Engineer: The target is a GIY-YIG nuclease family protein from an unclassified Caldivirga.

Target sequence: MCISSINELGGVGGTYILILRLKNQVRVKVGSLGLVNLPAGYYAYVGSARGGFRARVGRHLKLTLLKEGRLRWHIDYLLMEDSTIIHGIVYVKEAFIEHELAKALARGSGIEAAVLGFGSTDCGCPTHLFRISNEQDPEGLVSLVVRGMGYTANVILCSP

Starting minibinder: SLLEELRRLVDEGLRAAEEHGDISKANKKFALAYDIMSNEEMKKILGKDVVELFYDAIDVIDNGTLEEIKEMFRKLKEAVDKVN

The predicted pose of the binder on its target:
Amino acid sequence: MCISSINELGGVGGTYILILRLKNQVRVKVGSLGLVNLPAGYYAYVGSARGGFRARVGRHLKLTLLKEGRLRWHIDYLLMEDSTIIHGIVYVKEAFIEHELAKALARGSGIEAAVLGFGSTDCGCPTHLFRISNEQDPEGLVSLVVRGMGYTANVILCSP
Amino acid sequence: SLLEELRRLVDEGLRAAEEHGDISKANKKFALAYDIMSNEEMKKILGKDVVELFYDAIDVIDNGTLEEIKEMFRKLKEAVDKVN
Repeated sequence: MCISSINELGGVGGTYILILRLKNQVRVKVGSLGLVNLPAGYYAYVGSARGGFRARVGRHLKLTLLKEGRLRWHIDYLLMEDSTIIHGIVYVKEAFIEHELAKALARGSGIEAAVLGFGSTDCGCPTHLFRISNEQDPEGLVSLVVRGMGYTANVILCSP
Repeated sequence: SLLEELRRLVDEGLRAAEEHGDISKANKKFALAYDIMSNEEMKKILGKDVVELFYDAIDVIDNGTLEEIKEMFRKLKEAVDKVN
């Protein structure tokens, strides 16, 4: 299971990409960004796990599974939506390249910025949330970007 | 004991943040402390309120300023030091 796979990483940290599936169109107020409208489909959210993947990604999984918890960051608002599923996680061990990875994704074929300013308040990036047009292999497309940057792309797929 | 190790890691994280401003070292100490806290037996020893402090701290360690990280470690230290 996805949670057990993340727990096996223990205190290992780095950079991760949540691969999200929105089963339906989502209209949600995201803190200071206001109302955003996201079509159904696949999305990538880039984040850092400076305190370890177990802690950070585990929190995302818990919030998304239970649909309850404190809403603190932009991503939390999206994960709370009933239509949002975590499809999988792509992660890079022991490298903190969130900004560089977001920029690389923005240039990737079949990957486009979903919401400007999403998750990027502190880094000056245009966005950390992207829409992925490849519905057949979204994690594969993201993994290609990671490998193109010279990093090992580790993939965990979550059960539906 | 795992409780003594947990207390040591939290204290080391606090000292890294307060004495050196070393966010990287503080983050590593938090990650190791979180791994010990995550043990099911340890959660029972710590109690719900202390466990929730660790959950709250995740966002602070990942996204907080140095001052917010210091305050988070102070709260964690106070809480784990009071556990019997």

Analyst: All structures and outcomes here are computed predictions, not measurements.

Engineer: The first step is D56K+D59Y+D62H. Binder Asp56 forms a salt bridge with target Arg70, while Asp59 and Asp62 pair with target Arg56. Asp59 also hydrogen-bonds to target Trp73, and Asp62 to the target backbone at Arg50 and Gly51. What happens?

Analyst: Predicted affinity falls, so the starting design remains the reference, our best so far. The variant has no reliable placement. Removing acids that face arginines, and adding a lysine, probably turns attraction into repulsion.

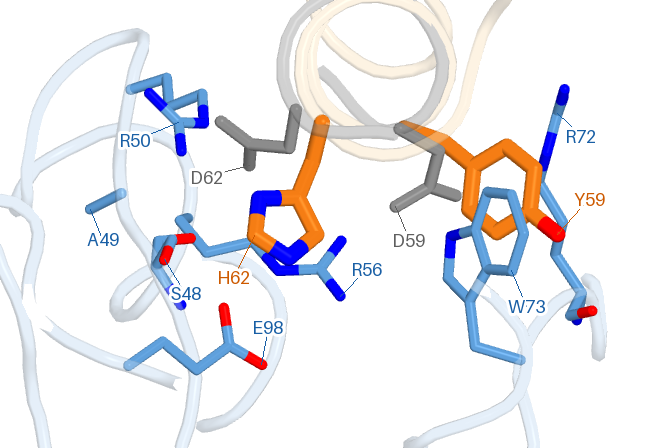
D62H and D59Y, with old side chains gray, new ones orange, and target residues including Arg56 and Trp73 blue. The close-ups each come from a single predicted structure, whose polar contacts are dashed; a bond that most other predictions lack is treated as absent in the text.

Engineer: What about N27Q+F30Y+N63E? Binder Asn27 rests against target Arg50, Phe30 grazes target Gly51, and Asn63, in a loop, lies against target Trp73.

Analyst: This is expected to be a far stronger binder and becomes the reference. Gln27 and Glu63 keep those partners, while Tyr30 settles against target Gly51 and Ala55. Binder Ile58 also gains contact with Gly51. A closer fit and extra negative charge near a basic surface may both help, though the replacements cannot be credited separately.

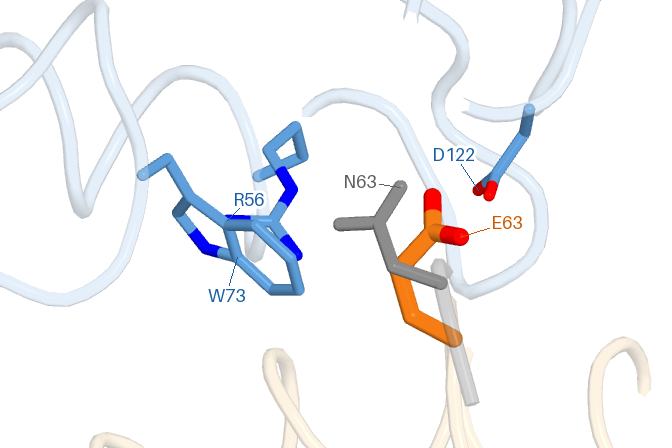
N63E with target Arg56, Trp73 and Asp122.

Engineer: Next is I58D+D59Y. Binder Ile58 nestles against target Gly51, Ala55, Arg56 and Arg59. Its neighbour Asp59 now pairs with target Arg59 and hydrogen-bonds to Trp73.

Analyst: The pair is predicted to destabilize the complex severely, and no trustworthy arrangement emerges. Net charge is unchanged, which suggests that location matters: an acid lands where a hydrophobic side chain fitted, while the adjacent salt bridge loses its acid.

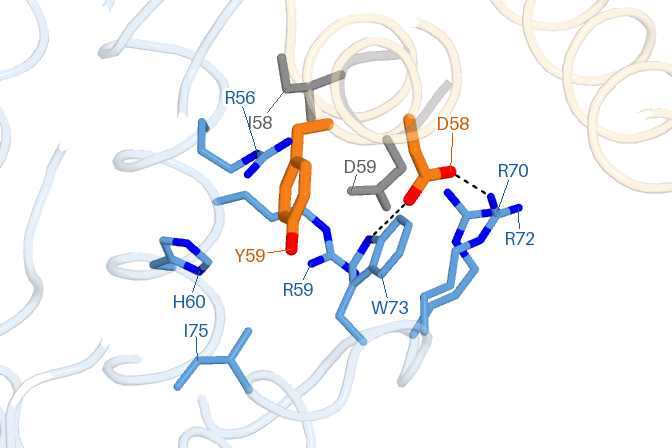
I58D and D59Y with target Arg56, Arg59, Arg72 and Trp73.

Engineer: And A31H+E52W? Binder Ala31 sits against target Gly11 and Gly51, and binder Glu52 forms a salt bridge with target Lys62.

Analyst: It underperforms the reference badly in silico, with no dependable contacts to inspect. Alanine facing glycines allows a close backbone approach, which histidine could obstruct. Tryptophan also gives up a charge pair, so either replacement may be responsible.

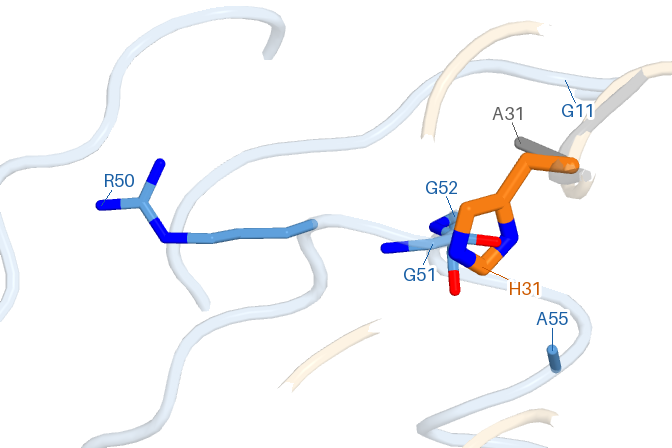
A31H with target Gly11, Gly51 and Ala55.

Engineer: How does Y55Q+I58Y fare? Binder Tyr55 only brushes target Lys62, while Ile58 occupies the target patch around Ala55.

Analyst: Predicted affinity falls sharply. Gln55 has no lasting contact. Tyr58 hydrogen-bonds to target Arg56 and reaches Trp73, but leaves Arg59. On the binder's other contacting helix, Tyr30 loses target Ala55 and Ala31 loses target Gly51. The larger ring may wedge the surfaces apart, costing more than its hydrogen bond returns.

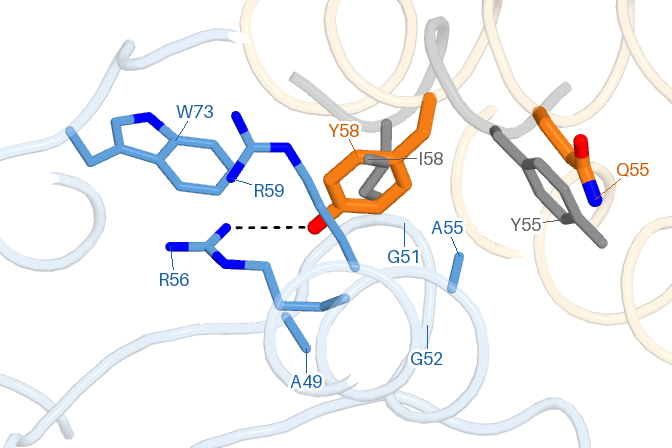
I58Y and Y55Q with target Gly51, Ala55, Arg56 and Trp73.

Engineer: T65N+E71D changes a binder loop residue and a helix residue, neither in steady contact with the target. What follows?

Analyst: Predicted affinity is essentially unchanged, and the reference stays. The new residues do not engage the target either, which likely explains the result. Some contacts elsewhere drop away, including binder Glu52's bridge to target Lys62, without an evident cost.

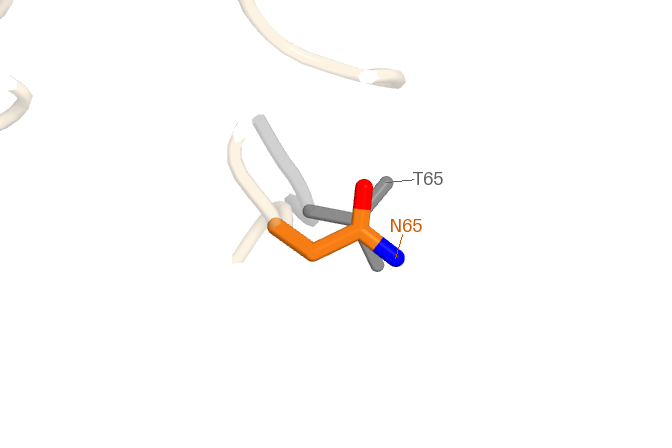
T65N, with no target residue near enough to be drawn.

Engineer: Then comes Y30N+Y34F+Y55G. Binder Tyr30 covers target Gly51 and Ala55, Tyr34 leans on target Arg54 and Ala55, and Tyr55 skims target Lys62.

Analyst: These are predicted to impair binding greatly, leaving the binder's position uncertain. Asn30 offers less surface than a ring, Phe34 lacks the hydroxyl, and Gly55 could loosen its helix. Any of these might contribute.

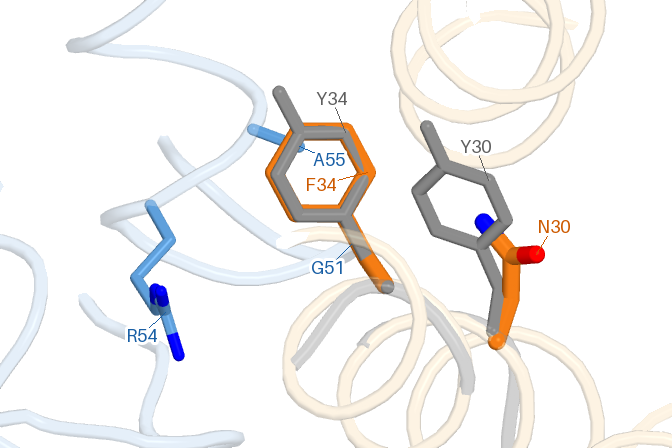
Y34F and Y30N with target Gly51, Arg54 and Ala55.

Engineer: What of S24E+D35N? Binder Ser24 has no regular partner, while Asp35 touches target Gly10 and forms a salt bridge with target Arg54.

Analyst: The variant outperforms the reference in silico and takes its place. Asn35 stays against Gly10 and holds Arg54 through a neutral hydrogen bond, and binder Lys28 gains a hydrogen bond to the backbone of target Gly11. Glu24 makes no steady contact. The amide may suit the edge of this glycine loop, or Glu24 may act through longer-range attraction.

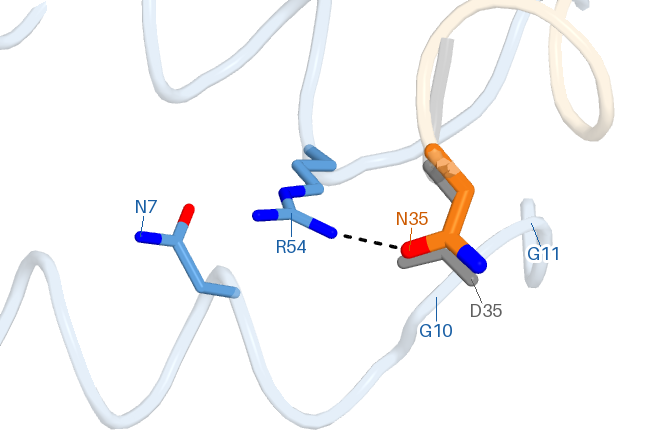
D35N with target Asn7, Gly10, Gly11 and Arg54.

Engineer: K28L+N35V replaces the binder residues that now hydrogen-bond to target Gly11 and Arg54. How does it compare?

Analyst: It is expected to be a much weaker binder, and its docking is unresolved. Neither new side chain can form hydrogen bonds, so polar groups on the target may be left unsatisfied. Valine, branched close to the backbone, is also a modest helix former.

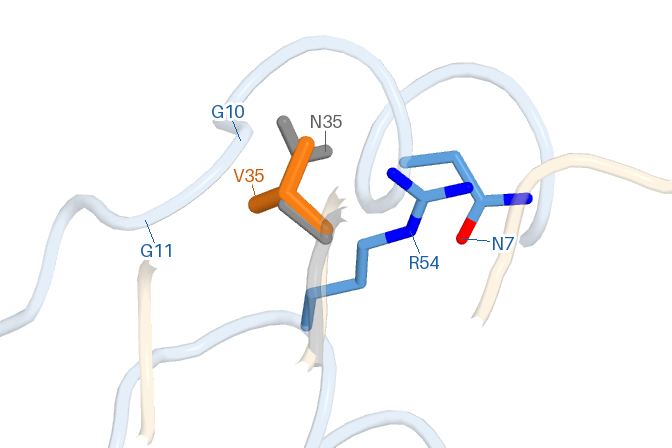
N35V with target Asn7, Gly10, Gly11 and Arg54.

Engineer: Consider Y34M+D59Y. Binder Tyr34 contacts target Arg54 and Ala55. In this reference, binder Asp59 bridges target Arg59 and Arg70 and touches Arg72.

Analyst: There is a large fall in predicted affinity. Met34 keeps only Ala55, and Tyr59 lies against target Arg72 and Trp73 without salt bridges. New links elsewhere, such as binder Asp56 to target Arg72, apparently do not compensate. Every variant with Tyr59 has underperformed, suggesting that the acid matters, although it never changes alone.

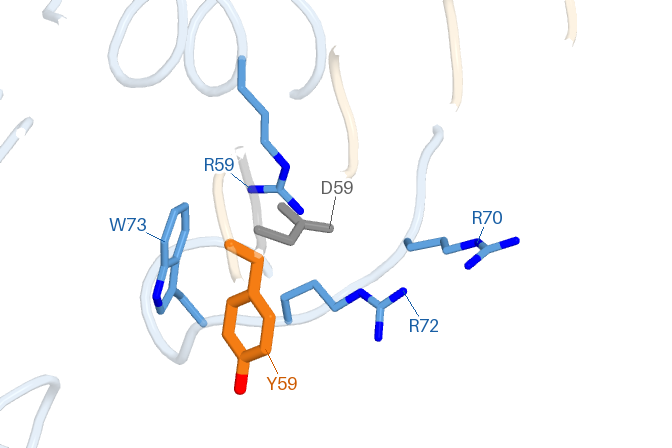
D59Y with target Arg59, Arg70, Arg72 and Trp73.

Engineer: And K43Q+Y55E+E78K? Binder Lys43 and Glu78 have no consistent target contact, and Tyr55 has its light touch on target Lys62.

Analyst: This step underperforms in silico. Glu55 only grazes Lys62, and the other new residues stay unengaged. Binder Tyr30 loses target Ala55 and Ile58 loses target Gly51, while binder Asp59 gains target Arg56 and Trp73. These mixed shifts do not clearly explain the result.

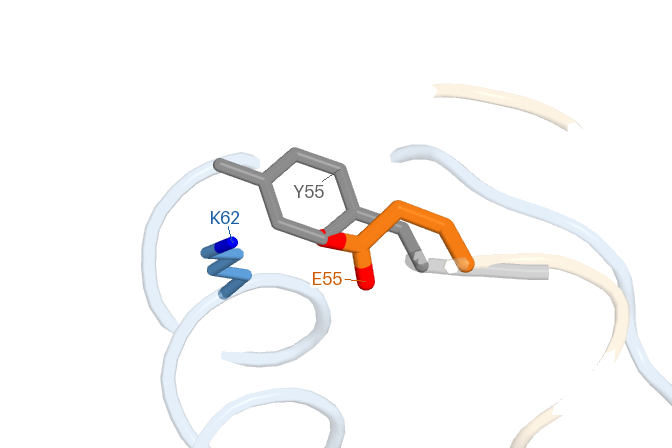
Y55E with target Lys62.

Engineer: Next is S38E+I58L+D62W. Binder Ser38 just reaches target Arg54, and Ile58 meets target Gly51, Ala55 and Arg56. Binder Asp62 bonds to the target backbone at Arg50 and Gly51 and pairs with Arg56.

Analyst: The combination is predicted to destabilize the complex greatly, and no credible binding geometry remains. Losing Asp62 is a plausible cause, since a small carboxylate can accept backbone hydrogen bonds while pairing with arginine, which tryptophan cannot reproduce. The other replacements may add to the cost.

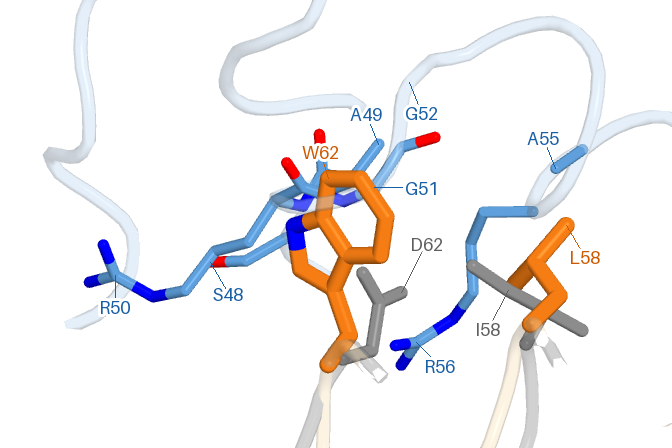
D62W and I58L with target Arg50, Gly51, Ala55 and Arg56.

Engineer: What does R7K+N35S+E63H do? Binder Arg7 has no stable target partner, and Asn35 hydrogen-bonds to target Arg54. Binder Glu63 now pairs with target Arg56 and hydrogen-bonds to Trp73.

Analyst: Predicted affinity drops steeply, and the new contacts cannot be assigned with confidence. Serine may be too short to reach Arg54, while histidine, mostly neutral, would give up the attraction to Arg56.

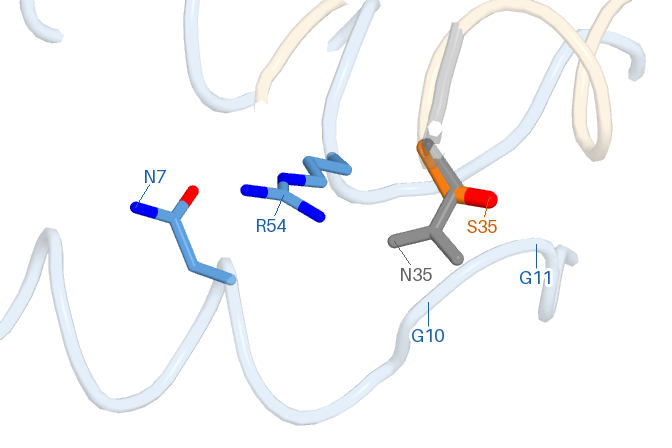
N35S with target Asn7, Gly10, Gly11 and Arg54.

Engineer: How about A31H+Y34W+D62W? Binder Ala31 faces target Gly11 and Gly51, Tyr34 lies on target Arg54 and Ala55, and Asp62 holds the target's Arg50 and Gly51 backbone and Arg56.

Analyst: It underperforms by a wide margin in silico, without a convincing placement. All the side chains grow where the surfaces already meet, so crowding is a reasonable inference, along with the loss of Asp62's polar bonds.

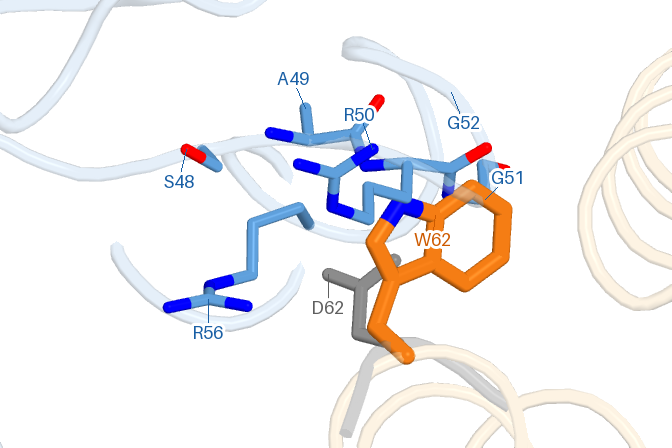
D62W with target Arg50, Gly51 and Arg56.

Engineer: Now E52K+Y55E+E63D. Binder Glu52 pairs with target Lys62, which Tyr55 lightly touches, and binder Glu63 engages target Arg56 and Trp73. What is the result?

Analyst: Predicted affinity rises, making this the reference. Glu55 takes over the salt bridge to Lys62. The shorter Asp63 pairs with target Arg72 and keeps the Trp73 hydrogen bond, while binder Asp59 gains a backbone hydrogen bond with Arg72. Lys52 sits near target Arg70, a potentially repulsive pairing.

Y55E also appeared in an underperforming step, where Glu52 was still present. Removing that competing acid may free Lys62 for Glu55, though the gain could equally come from Asp63.

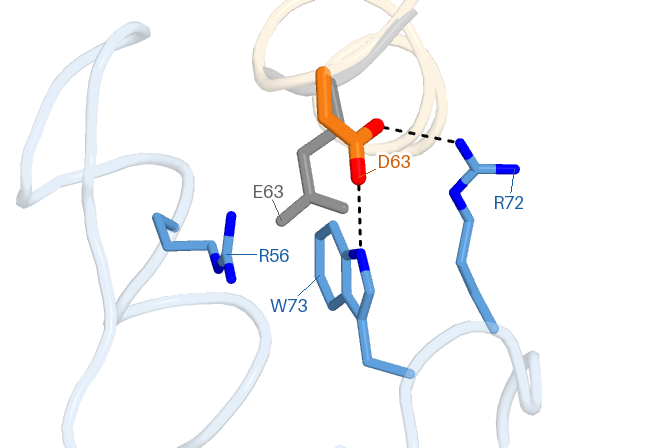
E63D with target Arg56, Arg72 and Trp73.

Engineer: What about Q27E+N35T? Binder Gln27 lies along target Arg50, and Asn35 touches target Gly10 and hydrogen-bonds to target Arg54.

Analyst: The pair is predicted to impair binding severely, with no well-defined bound arrangement. An acid beside Arg50 looks attractive, but burying a charge is costly unless it pairs well. Alternatively, the short, branched threonine may fail to replace the amide's bond to Arg54.

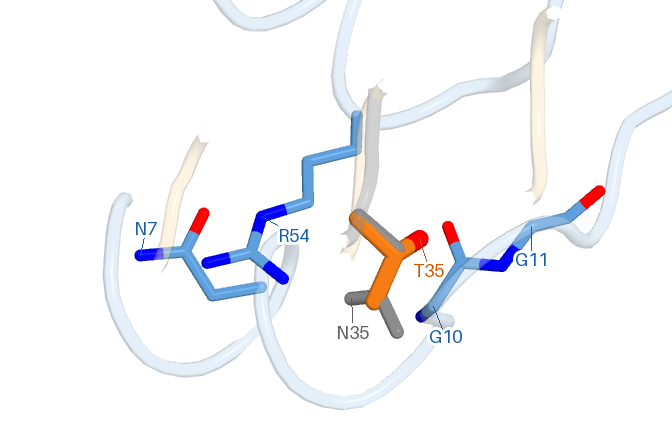
N35T with target Asn7, Gly10, Gly11 and Arg54.

Engineer: And Q27E+A31T+E55F? Binder Gln27 contacts target Arg50, Ala31 meets target Gly11 and Gly51, and Glu55 pairs with target Lys62.

Analyst: This is expected to be a far weaker binder, again with uncertain placement. Threonine may crowd the glycines, and phenylalanine cannot form the salt bridge. Glu27 is shared with the previous step, but its own effect is not isolated.

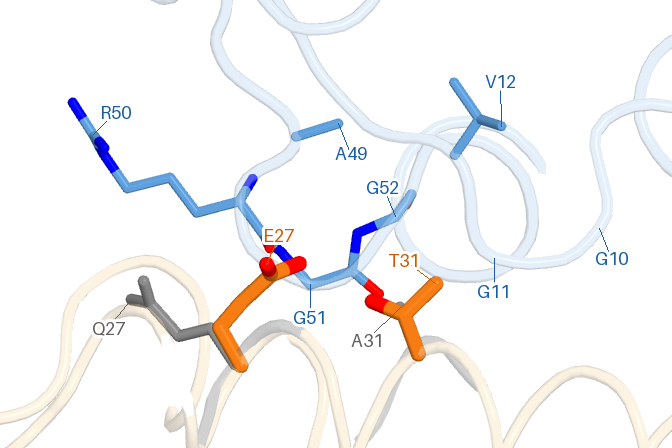
A31T and Q27E with target Gly11, Arg50 and Gly51.

Engineer: Which design comes out best overall?

Analyst: The reference reached with E52K+Y55E+E63D, which is expected to be a far stronger binder than the start. Relative to the starting sequence, it carries S24E+N27Q+F30Y+D35N+E52K+Y55E+N63D.

Final design: SLLEELRRLVDEGLRAAEEHGDIEKAQKKYALAYNIMSNEEMKKILGKDVVKLFEDAIDVIDDGTLEEIKEMFRKLKEAVDKVN

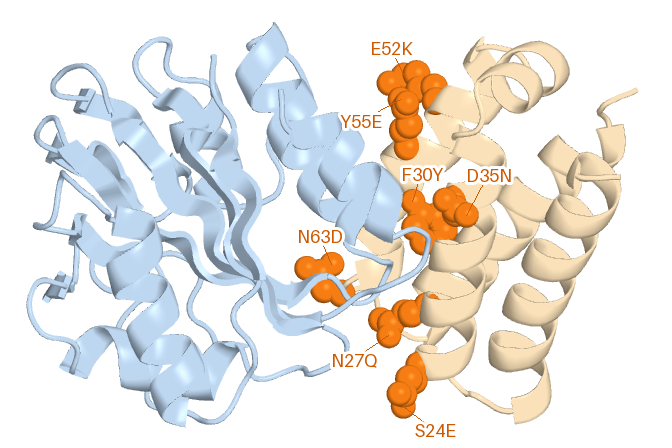
The final complex, with the target pale blue, the binder pale orange, and side chains that differ from the start as orange spheres.

Engineer: What does this target want from a binder?

Analyst: The predictions favor a close fit over target Gly11, Gly51 and Ala55, with acids facing the basic residues alongside. On one binder helix, that means a small Ala31, aromatic Tyr30 and Tyr34, and neutral amides at Gln27 and Asn35, which meet target Arg50 and Arg54 respectively.

On the other contacting helix and the loop after it, they favor hydrophobic Ile58 surrounded by carboxylates. Binder Glu55 pairs with target Lys62, Asp56 with target Arg70, and Asp59 with target Arg59 and Arg70. Binder Asp62 holds target Arg56 and the backbone at Arg50 and Gly51, while binder Asp63 links target Arg72 and Trp73.

The predictions disfavor variants that enlarge binder position 31, put aromatic rings in place of the acids at 59 or 62, replace Ile58, or put valine, serine or threonine at 35. Because the replacements come in groups, these preferences are inferences. Added negative charge alone is not enough: the favored designs place acids within reach of basic partners while preserving the close fit at the glycines.